The target was the tRNA threonylcarbamoyladenosine biosynthesis protein TsaE from Magnetococcaceae.

Target sequence: MAAEGMLLTSESEEETARIAAALAQCVFEQTPEGLVIALHGDLGAGKTAFARGFVYAMGTPESTAVTSPTFTLLNPYEQGRMPLFHYDLYRLADAEELTLAGADEPLDGRSGAALVEWPQRAAELLPVDRLEITLAHQSPEQPNLRAVRFAALGPRSAAVLNALQTQWNSNRP

Starting nanobody, numbered sequentially along the chain: QVQLQESGGGLVQPGGSLRLSCAASGTTVKINEMGWYRQAPGKERELVASIFPSGVTVYAESVEGRFTISRDNVKNTLYLQMNSLKPEDTAMYYCRDFYGESWGQGTQVTVSS

Predicted structure:
Amino acid sequence: MAAEGMLLTSESEEETARIAAALAQCVFEQTPEGLVIALHGDLGAGKTAFARGFVYAMGTPESTAVTSPTFTLLNPYEQGRMPLFHYDLYRLADAEELTLAGADEPLDGRSGAALVEWPQRAAELLPVDRLEITLAHQSPEQPNLRAVRFAALGPRSAAVLNALQTQWNSNRP
Amino acid sequence: QVQLQESGGGLVQPGGSLRLSCAASGTTVKINEMGWYRQAPGKERELVASIFPSGVTVYAESVEGRFTISRDNVKNTLYLQMNSLKPEDTAMYYCRDFYGESWGQGTQVTVSS
């Protein structure tokens, strides 16, 4: 069964990081050449916890701080199991800025995994086949409870999402 | 600024169908992820379904196969088609714009024999 969309519930930043770690394993196994993952959500929705879980699961040592690269646009992590590129495009003026900085190549999804915060700032540079993830609080009364929604926009991202769905269902009681 | 107006709720027998509507203004339903939540008495509000700008949909396990989320970009309206309704589907149903974090006032669905 090919999944195009999936919903998971997270009760904490730790669980958000565990979801991200499971996704990282699926990316490594299904798309070892890379994949673009567009990460949507407002401040406080858990994007940093997701990024940290993803980066550490790819093999970056936990002694390495993982923070959003809001001012630098891109943090590469090349010592893990595959090249990994963490973008924060909040301050991006236009997509040409990425090209001029020499930072656009990993967004093809074939030079490693690219985890992209604020992806709308460079939507025209993102490949059609990508994984879209939205983090949002489920209820104002429960600020730790998040709905994590996934949309796979092409066959490579769909293979990753199908693997995640299978793995996540198998690991639940 | 953003206004969401739900309608289409009511009383229905088990196995029946209802179609909920959410008329939006101050936002555009095709640009943002939009969704339906529900809250039954004494329970927490839960996501029922959402639709991405791409058109990809996601559903809670409890409603998958029975409910269908859709949108009409011309009318700027979000829909929830609810089939094979069960007493457990009784709840206040809310429309939500995820980027604007706006909620509608809700529409009551009651499934009772």

All structures and binding outcomes described here were predicted by computation, and none was measured.

The first mutant carried Glu33→Asp in CDR1, where the glutamate had formed a hydrogen bond with target Thr134 and had both packed and made a salt bridge with target Arg149. The predicted effect was large and positive, and the mutant became the parent. Asp33 kept only the salt bridge, but elsewhere binder Ser50 gained a hydrogen bond to Arg149, while binder Glu44 and Trp103 came to rest against target Leu145 and Gln138, respectively. The shorter acid may have let this particular design settle closer while preserving the charge pair.

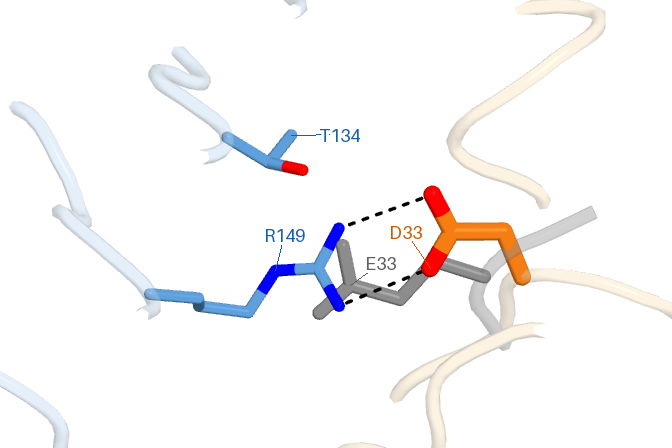
Glu33→Asp beside target Thr134 and Arg149, with the old side chain in gray, the new one in orange and target residues in blue. Only one of the repeated predictions is pictured each time, with dashes for its possible hydrogen bonds; the text follows the consensus of the predictions, so the two can differ.

Val56→Ile enlarged a CDR2 residue that lay against target Glu4 and Ala151. The modelled interface was essentially unchanged, and the parent was retained. Isoleucine touched the same residues, so its extra carbon apparently added little in this setting.

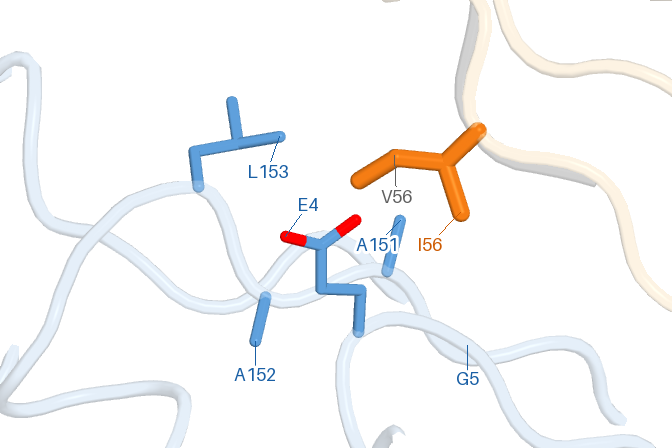
Val56→Ile among target Glu4, Gly5 and Ala151.

The next mutant combined Tyr59→Phe + Phe98→Glu + Glu101→Asn. Tyr59 in CDR2 had grazed target Leu7; in CDR3, Phe98 had rested on target Ala136 and Arg149, and Glu101 had sat against the like-charged target Asp42. The modelled interface improved, and all three changes were carried forward. Phe59 remained marginal, Glu98 touched Arg149 but not Ala136, and Asn101 only brushed Asp42. Relief of repulsion near Asp42 and a new acid near Arg149 were both plausible causes, although their contributions could not be separated.

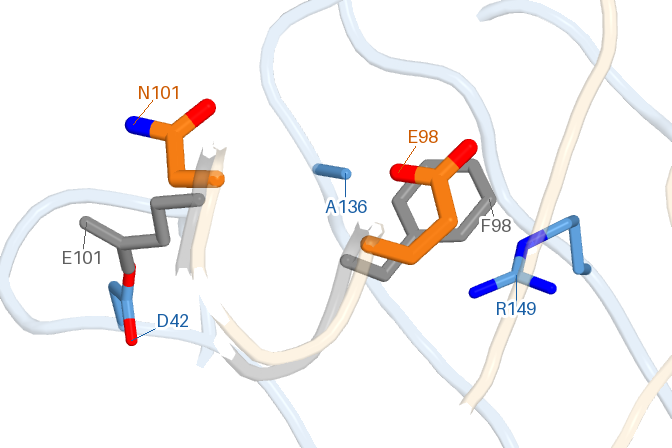
Phe98→Glu + Glu101→Asn with target Asp42, Ala136 and Arg149.

Phe52→Val replaced a CDR2 ring that lay across target Arg149, Phe150 and Ala151. The predicted effect was strongly negative, and the change was discarded. The mutant could not be placed reliably on the target, probably because a small, branched side chain could not cover this stretch of strand as the flat ring had.

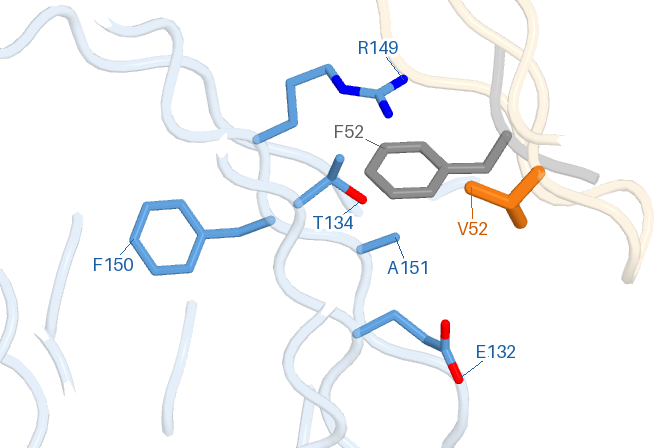
Phe52→Val facing target Arg149, Phe150 and Ala151.

With Glu98→Trp, the CDR3 acid that leaned on target Arg149 gave way to a large aromatic residue. The modelled interface deteriorated sharply, so Glu98 stayed. Tryptophan lay against target Thr134, Leu135 and Ala136 instead of Arg149, and binder Trp103 lost its contact with target Pro140. The new packing seemed a poor exchange for a negative charge beside the arginine.

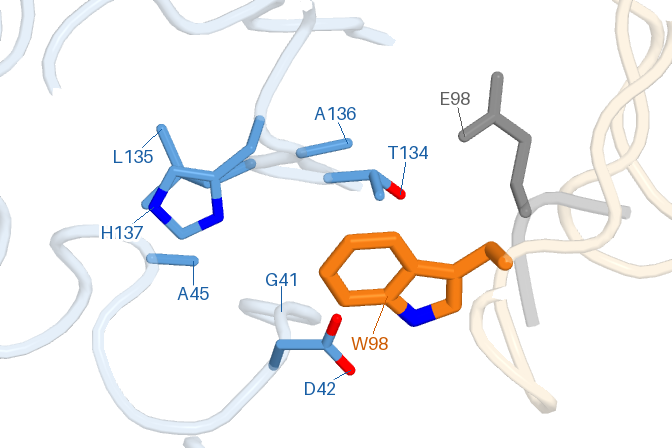
Glu98→Trp alongside target Thr134, Leu135 and Ala136.

Asp33→Ala + Phe52→Arg + Arg96→Asn involved all three CDRs. Asp33 had paired with target Arg149, Phe52 had covered the strand from that arginine to Ala151, and Arg96 had donated a hydrogen bond to the backbone of target His137. A large negative effect was predicted, and the parent stood. No credible bound arrangement emerged. Removing an acid and adding a positive charge near Arg149 would be expected to cause repulsion, but the loss could not be assigned to any one change.

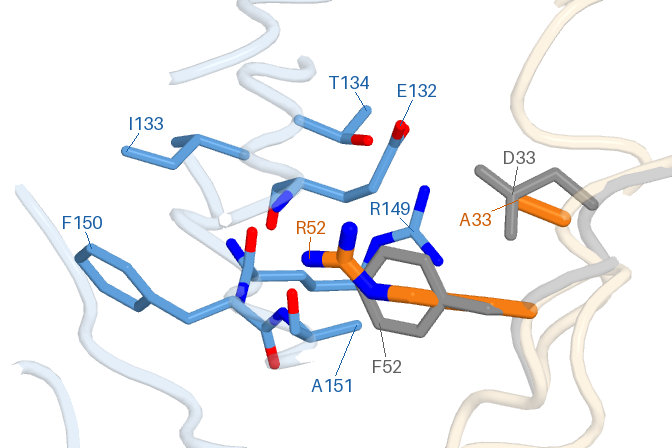
Phe52→Arg + Asp33→Ala, overlaid on the parent's pose, near target Thr134, Arg149 and Ala151.

Another mutant carried Val58→Tyr + Tyr99→Leu + Asn101→Arg. Val58 in CDR2 had nestled against target Gly5, Met6, Leu7 and Arg149, whereas Tyr99 in CDR3 had no consistent partner and Asn101 scarcely reached target Asp42. The modelled interface deteriorated greatly, and none of the changes was kept. The binder's position became uncertain. Tyrosine may have been too bulky for the space that valine occupied, though the CDR3 changes could also have contributed.

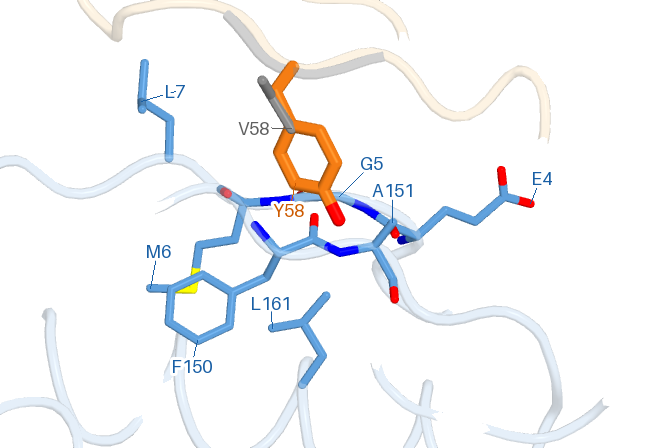
Val58→Tyr, overlaid on the parent's pose, beside target Gly5, Met6 and Leu7.

Ser50→Leu + Arg96→Tyr exchanged two hydrogen-bonding residues, the CDR2 serine that engaged target Arg149 and the CDR3 arginine that engaged the backbone of target His137. Their combined predicted effect was strongly negative, leaving the parent in place. No dependable complex was obtained. Leucine could not supply the serine's hydroxyl, and tyrosine was unlikely to reproduce the arginine's flexible reach, so either change might have been responsible.

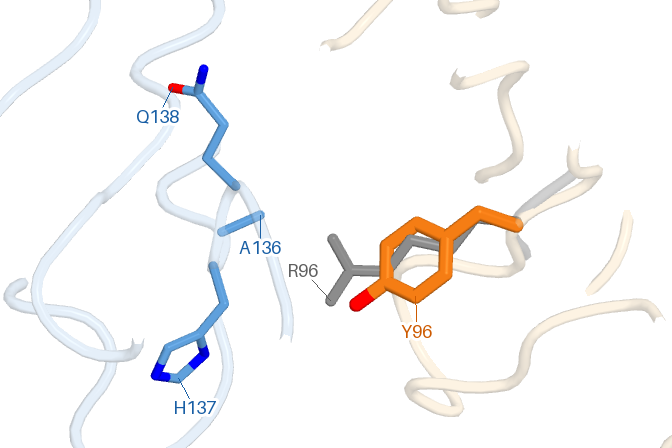
Arg96→Tyr next to target Ala136, His137 and Gln138.

In Asp33→Tyr + Phe52→Ile + Ser54→Gly, the residues replaced were the acid paired with target Arg149, the ring over target Arg149 to Ala151, and a CDR2 serine in faint contact with target Leu153. The modelled interface deteriorated severely, and the mutant was set aside. Its contacts were too uncertain to interpret. Loss of the ring at position 52 was a likely contributor, given the earlier valine result, and loss of the salt bridge may have compounded it.

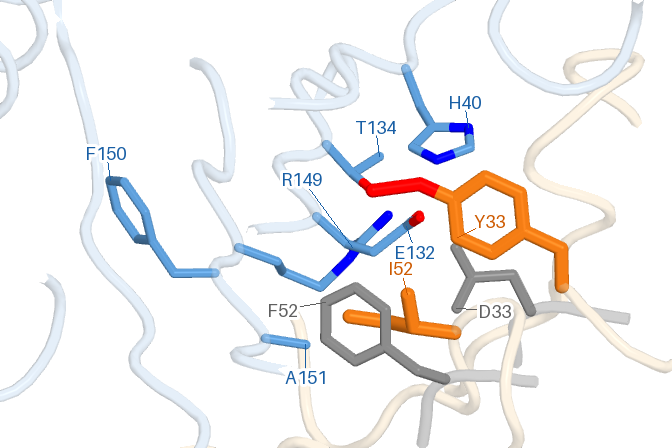
Phe52→Ile + Asp33→Tyr with target Thr134, Arg149, Phe150 and Ala151.

Thr57→Asn altered a CDR2 residue that only skimmed target Gly5. The predicted effect was negative, and threonine was retained. Asn57 was just as peripheral, and framework Arg45 of the binder even gained a backbone hydrogen bond to target Gln138, so the contacts did not explain the result.

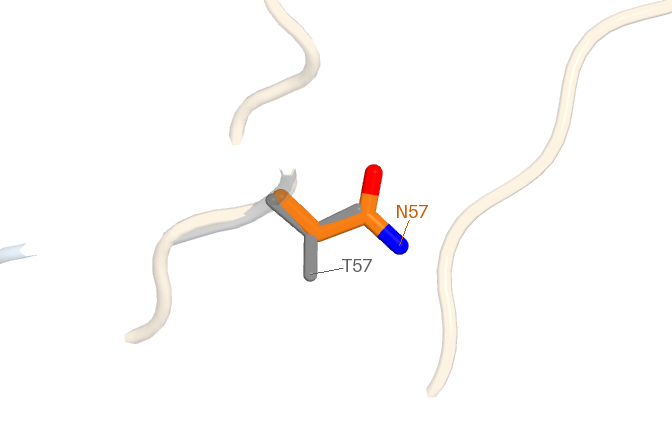
Thr57→Asn, with no target residue near enough to be drawn.

Ser50→Thr + Thr57→Glu + Tyr99→Lys changed the serine bonded to target Arg149, the threonine at the edge of target Gly5, and a tyrosine without a stable target contact. For this combination the predicted effect was large and negative, and the parent was kept. The model gave no trustworthy binding orientation. Threonine preserved the hydroxyl at position 50, but its methyl group may have crowded the arginine; the two new charges were also possible causes.

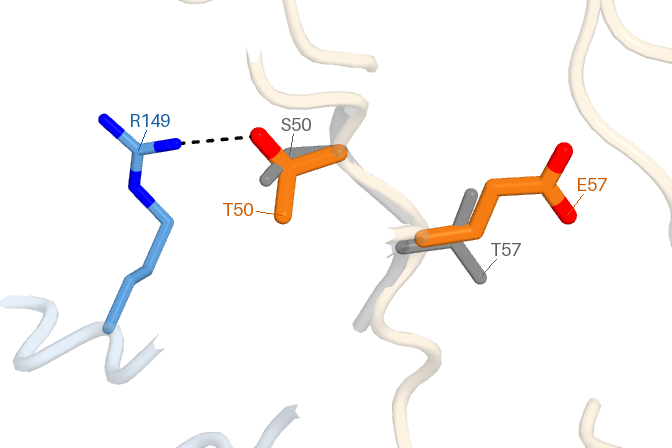
Ser50→Thr + Thr57→Glu shown with target Arg149.

Phe59→Gly removed a side chain from a position that made only glancing contact with target Leu7. The modelled interface deteriorated, and Phe59 remained. Glycine made the same slight contact, which left the decline unexplained at the interface. One possibility was that the ring supported the binder's own structure around CDR2.

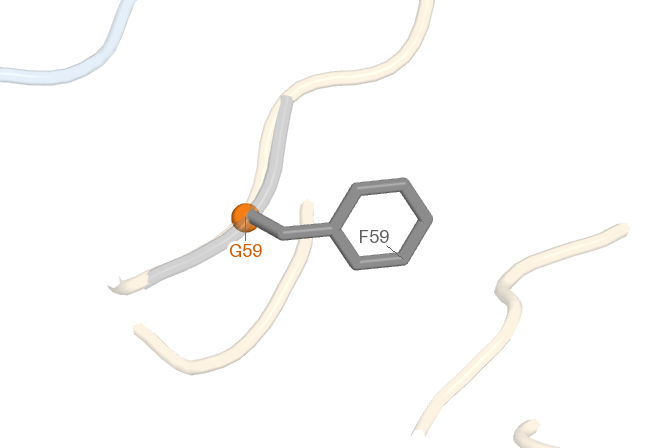
Phe59→Gly, with no target residue within drawing distance.

Phe52→Leu put a sizeable aliphatic side chain in place of the ring spanning target Arg149, Phe150 and Ala151. A steep deterioration of the modelled interface followed, and the change was dropped. As with valine, no reliable placement was found. The two single changes together suggested that hydrophobicity alone was insufficient and that this site favored a broad aromatic face.

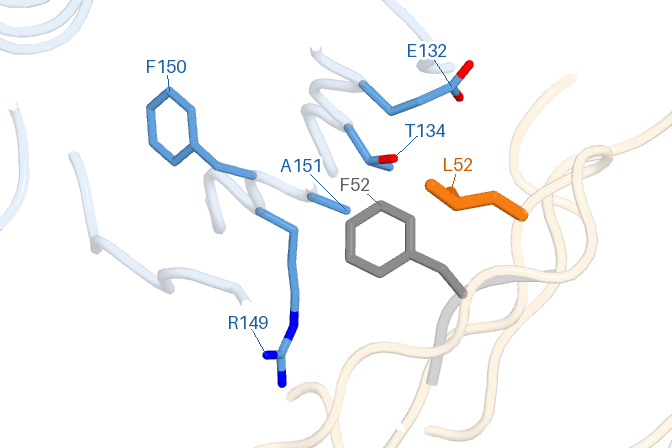
Phe52→Leu opposite target Arg149, Phe150 and Ala151.

Asp33→Glu + Val56→Ile restored the original residue at the salt bridge with target Arg149 and enlarged the valine touching target Glu4 and Ala151. The predicted effect was positive, and this mutant became the parent. Glu33 kept the salt bridge while packing and hydrogen bonding with target Thr134, and Ile56 kept the valine's partners. Target Arg149 gained a hydrogen bond from framework Tyr37 and a salt bridge with binder Glu98, and binder Phe52 reached target Glu132. In exchange, binder Ser50 lost its bond to Arg149, and binder Trp103 left target Pro140.

Aspartate had earlier been strongly preferred and isoleucine had been neutral, so the value of these changes appeared to depend on their surroundings. With Glu98 now present, the longer acid may have suited a different network around Arg149, but neither change was tested alone in this parent.

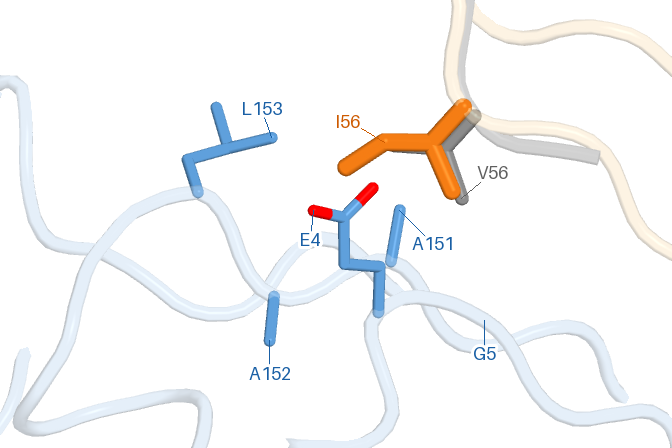
Val56→Ile near target Glu4, Ala151 and Leu153.

Val58→Ile + Glu98→Arg + Tyr99→Phe was made in the new parent. There Val58 lay against target Gly5, Met6 and Arg149, Glu98 paired with Arg149, and Tyr99 now packed and hydrogen bonded with target His40. The modelled interface deteriorated drastically, and the changes were not adopted. No well-defined complex was predicted. Charge reversal beside Arg149 was the most obvious suspect, although added bulk at position 58 or the missing hydroxyl at position 99 could have mattered too.

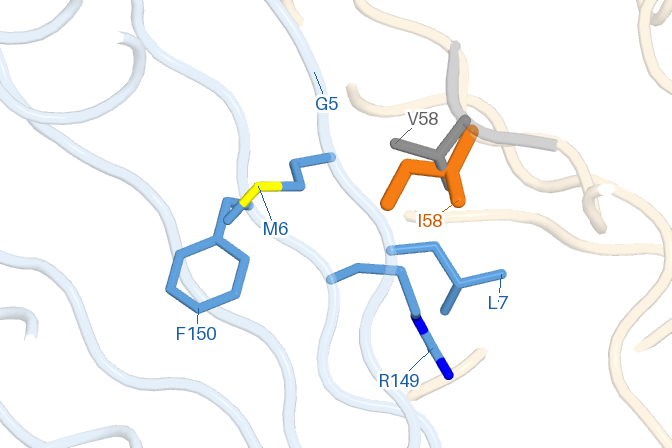
Val58→Ile, overlaid on the parent's pose, with target Gly5, Met6 and Arg149.

Tyr99→Trp enlarged the CDR3 aromatic residue that rested on target His40 and shared a hydrogen bond with it. The modelled interface improved, and the change was carried forward. Trp99 still lay against His40, extended to target Gln120, and directed its hydrogen bond to target Thr134 instead. The indole probably helped by covering more surface while still offering a donor.

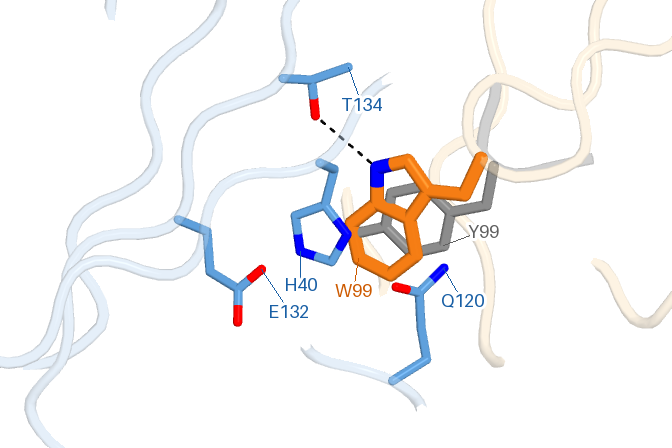
Tyr99→Trp among target His40, Gln120, Glu132 and Thr134.

Ser50→Gln lengthened a residue that by then made only slight contact with target Arg149. The predicted effect was strongly negative, and serine was retained. The mutant had no convincing position on the target. Because the serine's hydrogen bond had already gone, crowding seemed the likelier cause, which would also fit the mutants containing leucine or threonine here.

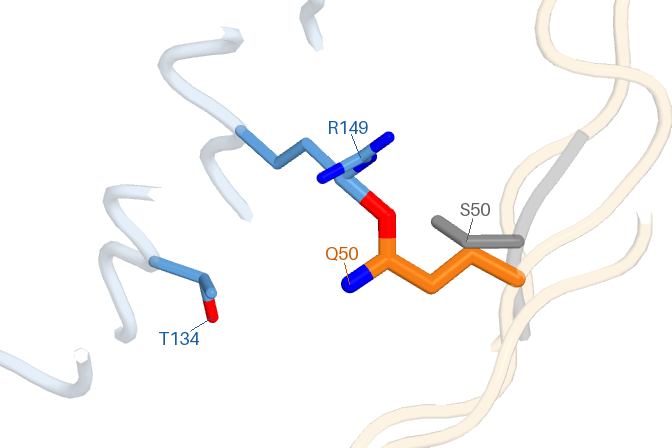
Ser50→Gln beside target Thr134 and Arg149.

The best design overall was therefore the Tyr99→Trp mutant, whose modelled interface was confidently predicted and greatly improved over the start. It differed from the starting nanobody by Val56→Ile + Tyr59→Phe + Phe98→Glu + Tyr99→Trp + Glu101→Asn, position 33 having returned to glutamate.

Final sequence: QVQLQESGGGLVQPGGSLRLSCAASGTTVKINEMGWYRQAPGKERELVASIFPSGITVFAESVEGRFTISRDNVKNTLYLQMNSLKPEDTAMYYCRDEWGNSWGQGTQVTVSS

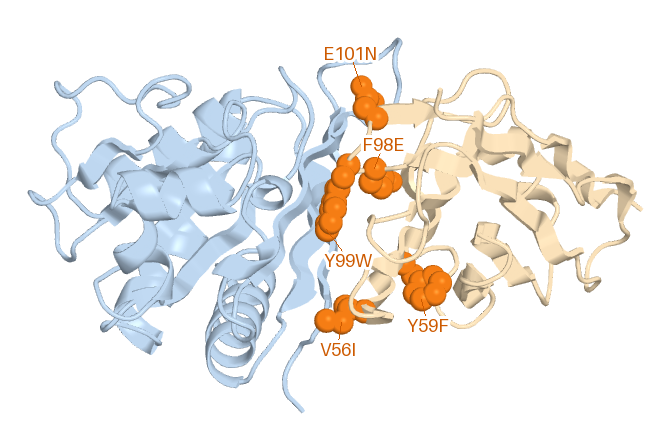
The final complex, with the target in pale blue, the binder in pale orange and side chains that differ from the start as orange spheres.

Taken together, the predictions favored a binder organized around target Arg149 and the neighboring strands. Acids at binder positions 33 and 98 paired with that arginine, with the preferred length at 33 depending on context, and Tyr37 added a hydrogen bond. Phenylalanine was favored at position 52, a small serine at 50, and tryptophan at 99, where it reached target His40, Gln120 and Thr134. Aliphatic residues at binder positions 47, 56 and 58 covered the target's N-terminal segment and the strand bearing Arg149. Binder Arg96 engaged the backbone of target His137 and the charge of target Asp42, beside which the best design carried a neutral residue at 101, while the framework met the target loop from Gln138 to Gln142.

The predictions argued most directly against an aliphatic residue at binder position 52, a larger side chain at 50 and tryptophan in place of the acid at 98, and less strongly against asparagine at 57 or glycine at 59. On the weaker evidence of combined changes, they also disfavored positive charge near target Arg149, extra bulk at binder position 58, and removal of the binder's acid at 33 or its arginine at 96.